The target was the DNA replication complex GINS protein PSF3 from Chytriomycetaceae, possibly a single domain of it: MTDKFWDIDDVLAEQQKIPCFVSLDIPGYGFLDGNSSENLAKNTRVEMPFWLVYPMTVADSVEIEIPACFSKRVTDDLSTSAKSVNLNGLCPCFFYFGIKFVNLIEGIALGKVLAEAFSERLAEIMRYSQSGRSYSKFISFLDDTEKQIFQIGRESAHLMQMWSNGLCNNDKIQAARVLKKTNVKM

The starting design was a 67-residue minibinder with two helices: MTREEVEERIKEFEKILESQRKRLEKKLMKIARESKNPEIDKVLEDFIDAFIEAKERLVRRKLYSLL

Modelled complex:
């Protein structure tokens, strides 16, 4: 990994809003409640980005609530049929945010659900990526991480086709050349 | 195609597969680092291994069918 400062996945995951209940007055943060005052009042419910929630949880200034994208309804749906859930609609950075959130709350049960769902969906991603037909509905359900894996699978399938076509022309060097050119694009 | 030619093509394709393995590892390494969860690490490693093995097996089958 070259430069974490430029990592869009981190930025998107850390901007995800987490519902919080404020445990004590927090100076200078009233703007989170739309309040013209400078303080965020005790017993206020606000939504904060992940990057702000983490230090406030360490300071015992807020109590975290479960985001809607990890609600019991969602986790039950994932446990029943992981491949049928529209993760992109829930949160485009679902798995990356989920891992960060599980680490924040030390949510072992949620972590297991996410890991099992990820494993089941990866099997389907592999299957669809090797197909020559469009499965746009399933692809539209994928979060950003899954889409990138799917794209790698589609590129691999494309290279295989081009390589195979070269064999029919009795041109083994041509197939190897095409594969080398594709590697340069990475 | 001779057996020697087939095996040369397989070796070249294995270099391409190794490049794709590194690309998958690069993308997924952030999840592994952030998770600190051995179950997630195992899932990711198993997926990458299965992906590469499936592609290698398919290429070998296709090439050997040309003998």
């Amino acid at each position: 990994m070259t430069d974490k400062f430029w990592d869009i996945d981190d930025v998107l995951a850390e901007q995800q809003k987490i519902p919080c209940f404020v445990s004590l007055d927090i100076p200078g943060y009233g703007f989170l409640d739309g309040n013209s005052s400078e303080n965020l009042a005790k017993n206020t419910r606000v939504e904060m980005p992940f990057w702000l929630v983490y230090p406030m949880t360490v300071a015992d200034s807020v109590e975290i609530e479960i985001p809607a994208c990890f609600s019991k309804r969602v986790t039950d749906d994932l446990s029943t049929s992981a491949k049928s859930v529209n993760l992109n609609g829930l949160c485009p950075c679902f798995f990356y945010f989920g891992i960060k959130f599980v680490n924040l709350i030390e949510g072992i049960a949620l972590g297991k659900v996410l890991a099992e769902a990820f494993s089941e969906r990866l099997a389907e991603i592999m299957r669809y990526s090797q197909s020559g037909r469009s499965y746009s509905k399933f692809i539209s359900f994928l979060d950003d991480t899954e889409k990138q894996i799917f794209q790698i699978g589609r590129e691999s399938a494309h290279l295989m086709q081009m390589w195979s076509n070269g064999l029919c022309n009795n041109d083994k060097i041509q197939a190897a050349r095409v594969l080398k050119k594709t590697n340069v694009k990475m | 195609m001779t057996r020697e030619e087939v095996e040369e093509r397989i070796k070249e394709f294995e270099k391409i597969l190794e490049s794709q393995r590194k690309r998958l590892e690069k993308k997924l390494m952030k999840i592994a680092r952030e998770s600190k969860n051995p179950e997630i690490d195992k899932v990711l490693e198993d997926f990458i291994d299965a992906f590469i093995e499936a592609k290698e097996r398919l290429v070998r089958r296709k090439l050997y069918s040309l003998l």

The target site was mostly helical, combining hydrophobic residues such as Phe118, Leu122, Met160 and Trp163 with polar and acidic ones such as Gln130, Ser156 and Asp10. All structures and outcomes were computed, so they represent predictions of binding and not measurements. Each mutant was made from, and compared with, the best design so far, called the incumbent. Replacements were always in the binder, and their contact partners always in the target.

The first mutant, p.Lys30Glu + p.Phe51Tyr, had a negative predicted effect. It reversed a charge in helix 1 and added a hydroxyl in helix 2. Neither it nor the starting design could be placed reliably on the target, so contacts offered no explanation.

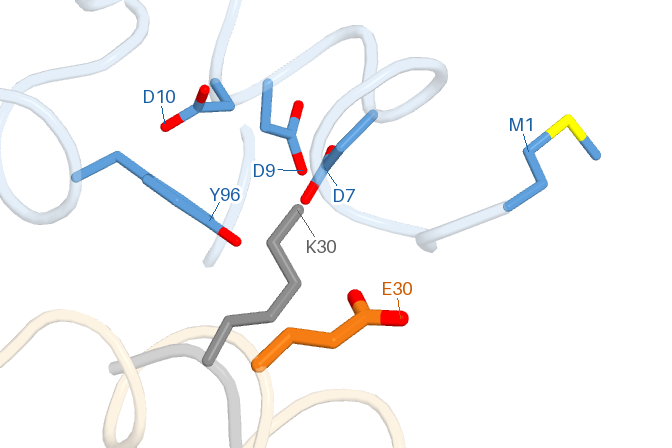
The p.Lys30Glu replacement with target Asp7, Asp9, Asp10 and Tyr96; in close-ups, the old side chain is gray, the new one orange and target residues blue. These views use one predicted model apiece and draw its polar contacts as dashes; the description keeps to bonds found in a majority of the models.

Next, p.Arg9Val + p.Arg23Glu + p.Leu63Met was expected to hurt. Helix 1 lost two positive charges and helix 2 gained a flexible methionine, but the binding mode remained undefined and the cause unclear.

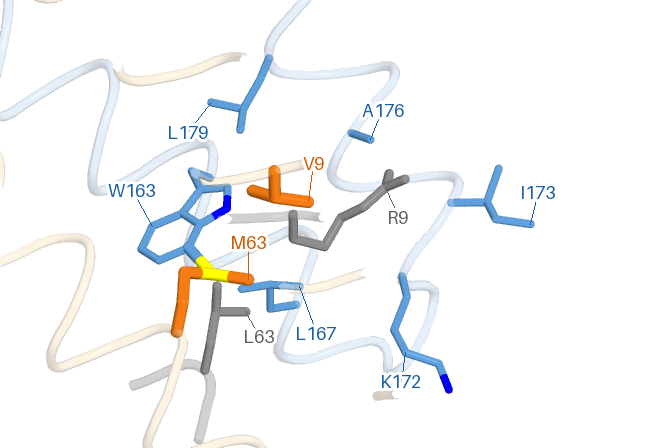
The p.Arg9Val and p.Leu63Met replacements with target Trp163, Leu167 and Ile173.

For p.Arg3Leu + p.Leu63Ile, the predicted effect was positive, and this became the incumbent. A credible pose emerged, with the branched Ile63 of helix 2 against target Trp163, while Leu3 in helix 1 found no lasting partner. The hydrophobic contact made Ile63 the likelier contributor, although it was not tested alone.

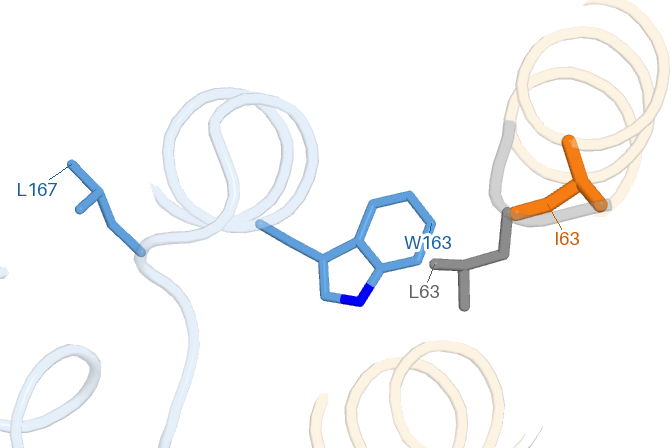
The p.Leu63Ile replacement with target Trp163 and Leu167.

The mutant p.Glu34Lys + p.Ser35Val was expected to hurt. In helix 1, Glu34 had sat near the like-charged target Asp10, but had also formed a salt bridge with Lys100 and a backbone hydrogen bond to Asn103. Ser35 had rested against target Ile99. The pose became uncertain, perhaps because lysine could not keep the salt bridge or valine crowded its neighbour.

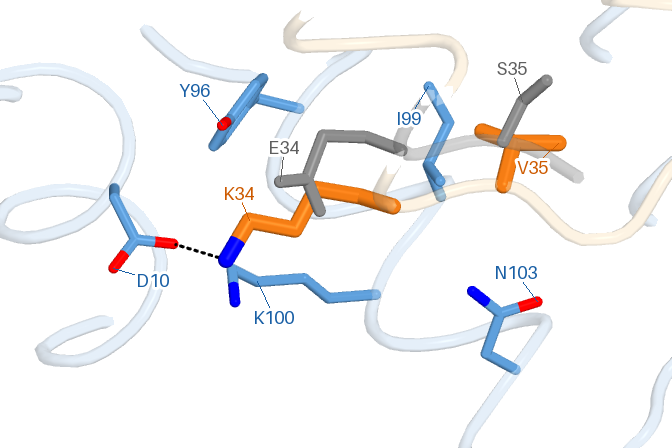
The p.Glu34Lys and p.Ser35Val replacements with target Asp10, Ile99, Lys100 and Asn103.

A negative effect was also predicted for p.Glu12Tyr + p.Phe13Tyr in helix 1. Glu12 had only grazed target Trp163 and Cys168, whereas Phe13 had lain against Met160 and Trp163. No dependable pose remained. A hydroxyl at position 13 may have been costly to bury in that nonpolar patch, or the added ring at 12 may have interfered.

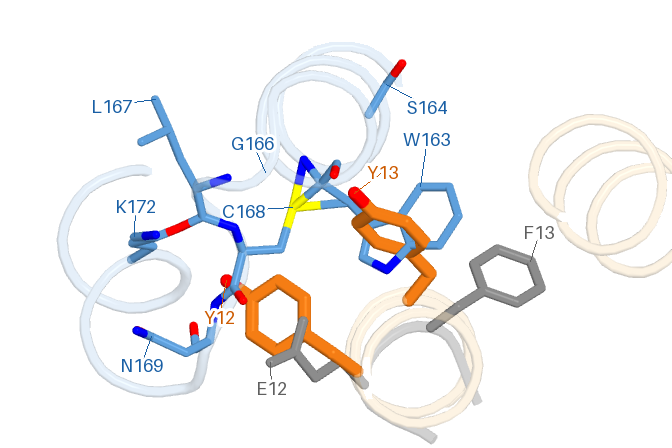
The p.Glu12Tyr and p.Phe13Tyr replacements, laid onto the incumbent's pose, with target Trp163, Leu167 and Cys168.

The combination p.Phe13Met + p.Ile40Phe was expected to help and took over as incumbent. Met13 retained both partners of the phenylalanine. In helix 2, Ile40 had reached only target Ala115, but Phe40 also met Ile99, Leu114 and Phe118. This broader hydrophobic coverage plausibly outweighed the loss of contact between binder Ile16 and target Trp163.

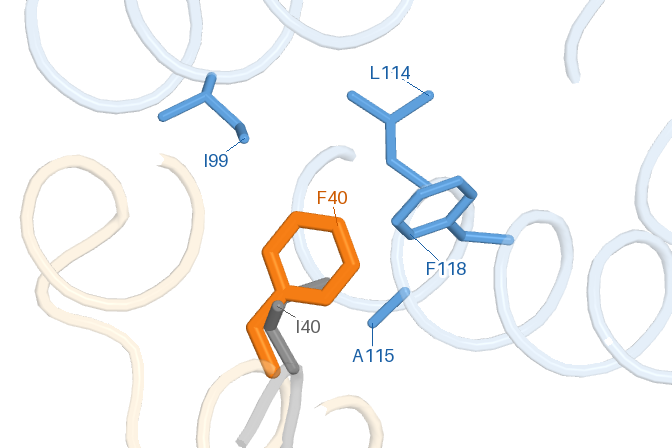
The p.Ile40Phe replacement with target Ile99, Leu114, Ala115 and Phe118.

With p.Phe40Gly + p.Leu44Ser + p.Ala50Ile, all in helix 2, the predicted effect was strongly negative. The Phe40 ring was removed, Leu44 beside target Phe118 became small and polar, and Ala50, which had brushed target Met126, grew bulkier. The model could no longer place the binder, probably reflecting lost hydrophobic contact and glycine's tendency to destabilise helices.

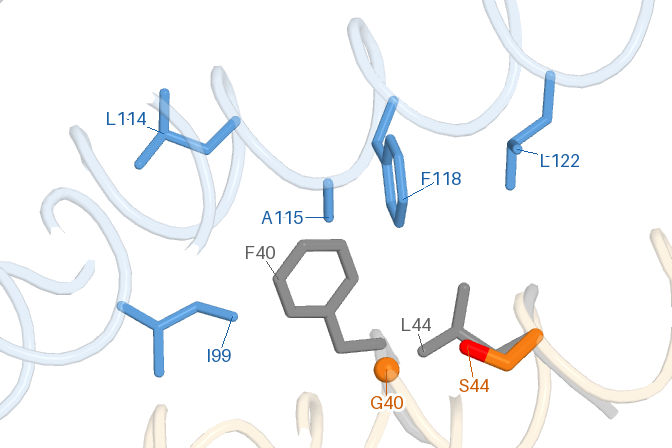
The p.Phe40Gly and p.Leu44Ser replacements, laid onto the incumbent's pose, with target Ile99, Ala115 and Phe118.

The mutant p.Gln20Glu + p.Phe47Met + p.Phe51Tyr was expected to help greatly, and it became the incumbent. In helix 1, Glu20 added a hydrogen bond to an existing contact with target Ser156. In helix 2, Phe47 had met target Leu122, Met126 and Ile149, whereas Met47 lay along Ser119, Leu122 and Ala123. Tyr51 kept target Met126 and traded Gly153 for Gln130, to which it hydrogen-bonded.

The pose also shifted. Binder Glu12 and Ile16 engaged target Trp163, and binder Leu28 reached Leu122, while the Glu34 salt bridge and the contacts of Ser35 and Phe40 with target Ile99 disappeared. The predicted gain may have come from this overall reseating. Tyr51 had also appeared in the unsuccessful first mutant, so it did not guarantee improvement.

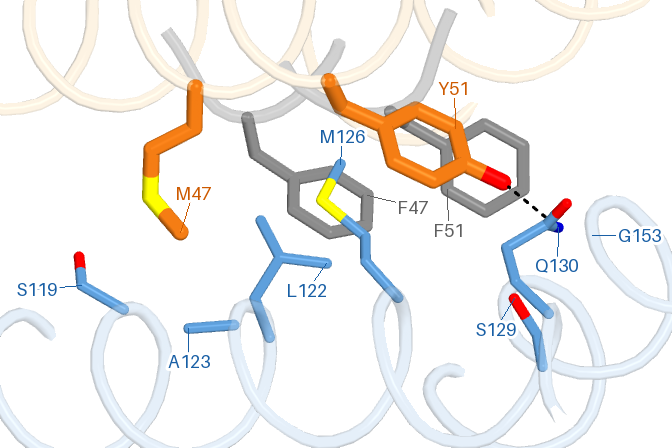
The p.Phe47Met and p.Phe51Tyr replacements with target Ser119, Leu122, Ala123, Met126 and Gln130.

For p.Arg9Glu + p.Tyr64Glu + p.Leu66Ala, a large negative effect was predicted. Arg9 in helix 1 had formed a backbone hydrogen bond with target Trp163 and, like Leu66 in helix 2, had leaned on Leu167. Tyr64 had no consistent partner. Shortening both side chains around target Leu167 may explain why the pose was lost.

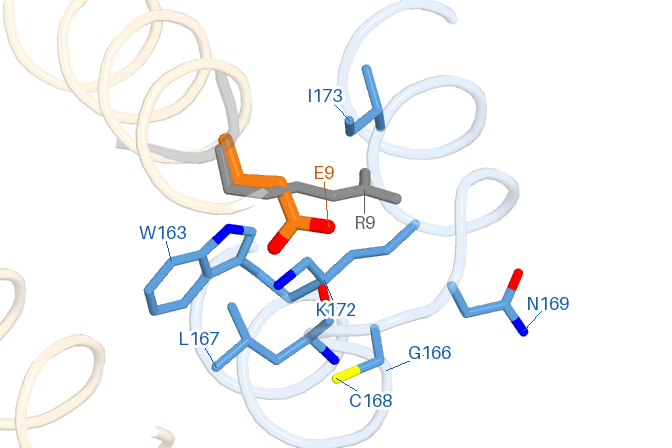
The p.Arg9Glu replacement with target Trp163, Gly166 and Leu167.

Likewise, p.Leu17Phe + p.Lys30Arg + p.Phe40Tyr was expected to hurt badly. Leu17 in helix 1 had touched target Met160, Lys30 had formed salt bridges with Asp7 and Asp10 beside Tyr96, and Phe40 had covered Ala115 and Phe118. Each replacement was chemically modest but larger, and no reliable pose survived. Crowding or an unsatisfied hydroxyl was possible, but the responsible replacement could not be identified.

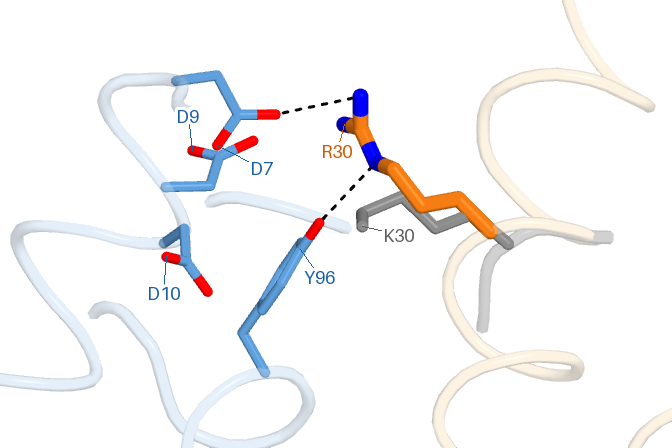
The p.Lys30Arg replacement with target Asp7, Asp9, Asp10 and Tyr96.

The predicted effect of p.Arg9Trp + p.Leu28Phe + p.Lys62Ser was sharply negative. Trp9 kept the backbone hydrogen bond and spread over target Trp163, Gly166, Leu167 and Asn170. Phe28 in helix 1 retained the leucine's partners, target Phe118, Leu122 and Ile149. In helix 2, however, Ser62 lost the lysine's hydrogen bond to target Ser164. Binder Glu12 lost its bond to Trp163, and Val59 left Met160. New contacts from binder Met1, Glu5 and Glu34 apparently did not compensate, suggesting that a wider interface need not fit better.

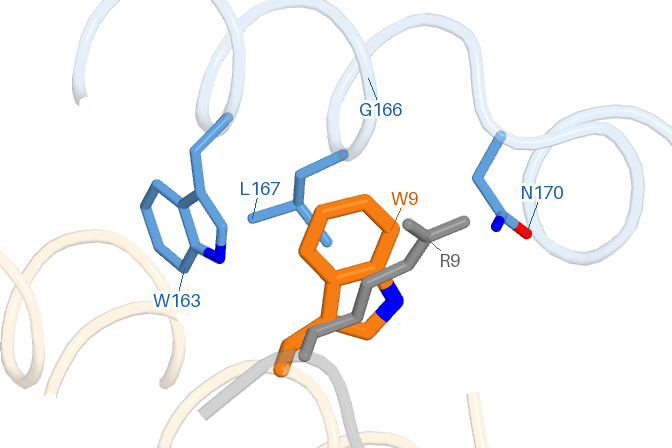
The p.Arg9Trp replacement with target Trp163, Gly166, Leu167 and Asn170.

The mutant p.Glu18Gln + p.Met47Gln + p.Val59Gly was expected to hurt severely. Glu18 in helix 1 had made no stable contact, but Met47 had lain against target Ser119, Leu122 and Ala123, and Val59 in helix 2 against Met160 and Trp163. Putting an amide and a glycine at these largely nonpolar contacts probably accounted for the binder's uncertain placement.

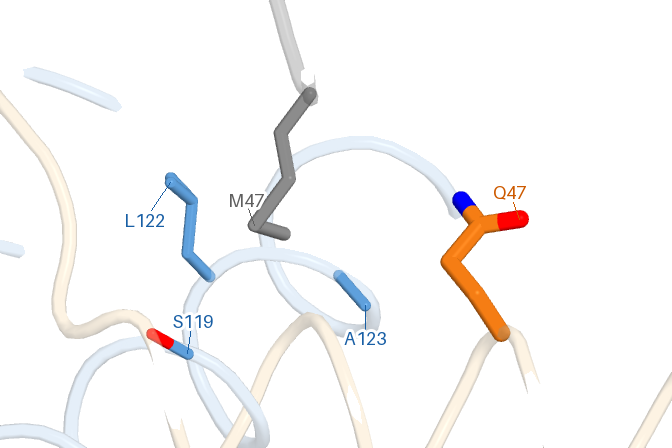
The p.Met47Gln replacement, laid onto the incumbent's pose, with target Ser119, Leu122 and Ala123.

In helix 2, p.Glu56Arg + p.Leu66Ala had a strongly negative predicted effect. Position 56 had no steady partner before or after. Ala66 no longer reached target Leu167, and binder Val59 and Ile63 both left Trp163, suggesting that Leu66 had helped hold this end of the helix in place.

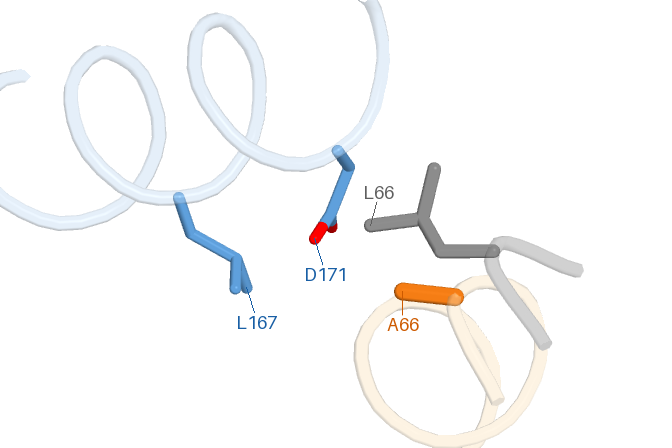
The p.Leu66Ala replacement with target Leu167 and Asp171.

The mutant p.Glu14Asp + p.Ile31Leu + p.Glu56Arg was expected to help and became the incumbent. Positions 14 and 56 remained without stable contacts. In helix 1, Leu31 kept the isoleucine's partners, target Tyr96, Ile99 and Phe118, and exchanged Thr145 for Phe95, perhaps fitting this aromatic cluster better. Binder Ser35 regained target Ile99 and Ile63 reached Leu167, although Glu12 left Trp163. That Arg56 was tolerated here pointed further to Ala66 as the previous mutant's weakness.

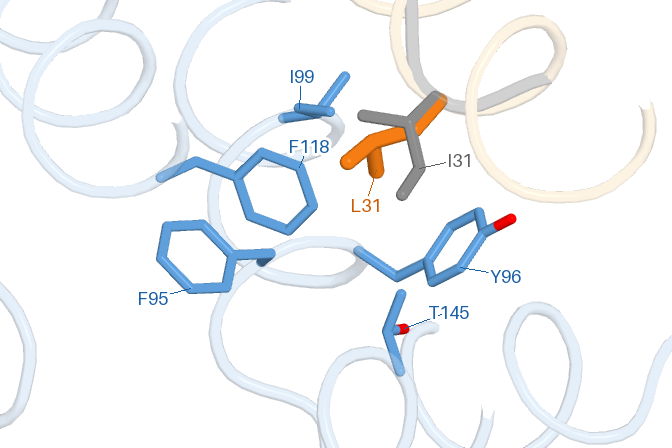
The p.Ile31Leu replacement with target Phe95, Tyr96, Ile99, Phe118 and Thr145.

For p.Arg9His + p.Leu44Val, the predicted effect was negative. His9 still touched target Leu167 and hydrogen-bonded to Trp163, but without the arginine's backbone bonds. The shorter Val44 lost target Phe118, while binder Val59 left Trp163 and Ile63 left Leu167. Reduced reach at either position could have loosened the fit.

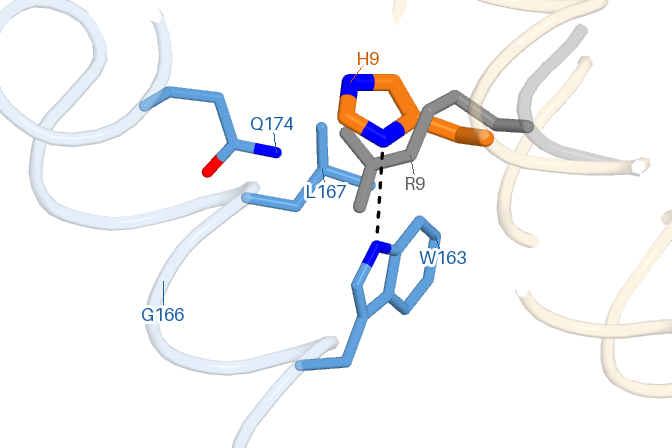
The p.Arg9His replacement with target Trp163, Gly166 and Leu167.

The best design was therefore the one completed by p.Glu14Asp + p.Ile31Leu + p.Glu56Arg, which also carried p.Arg3Leu + p.Phe13Met + p.Gln20Glu + p.Ile40Phe + p.Phe47Met + p.Phe51Tyr + p.Leu63Ile. Its interface was modelled with confidence, and it was predicted to bind far better than the start: MTLEEVEERIKEMDKILESERKRLEKKLMKLARESKNPEFDKVLEDMIDAYIEAKRRLVRRKIYSLL

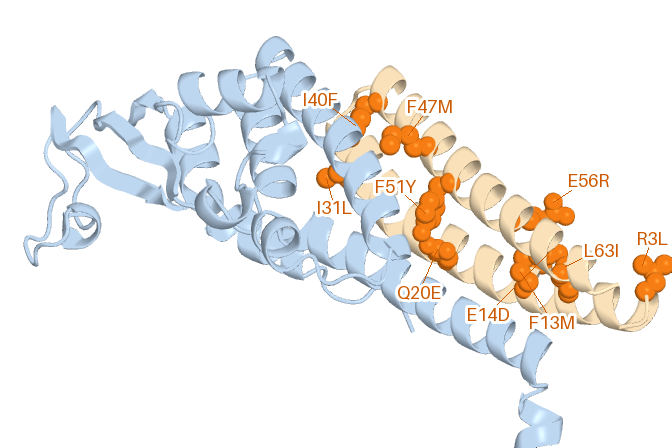
The whole final complex, with the target pale blue, the binder pale orange and side chains that differ from the start as orange spheres.

Overall, the predictions favoured nonpolar side chains over two target patches. Around target Met160, Trp163 and Leu167, these were binder Met13, Ile16, Leu17, Val59, Ile63 and Leu66. Around target Phe95, Ile99, Phe118 and Leu122, they were binder Leu28, Leu31, Phe40, Leu44 and Met47. Favoured polar contacts ran from binder Arg9 to target Trp163, Glu20 to Ser156, Tyr51 and Lys55 to Gln130, and Lys62 to Ser164. Binder Arg23, Lys27 and Lys30 supplied positive charge for target Glu155, Asp9 and the Asp7–Asp10 pair, respectively.

Because replacements always came in groups, the cautions remained inferences. The predictions argued against shrinking binder positions 40, 44, 59, 62 or 66, introducing polar groups at 13, 40 or 47, enlarging Leu17 or Leu28, and replacing Arg9 or Lys30. They favoured well-fitted hydrophobic side chains, supported by polar ones able to reach their partners.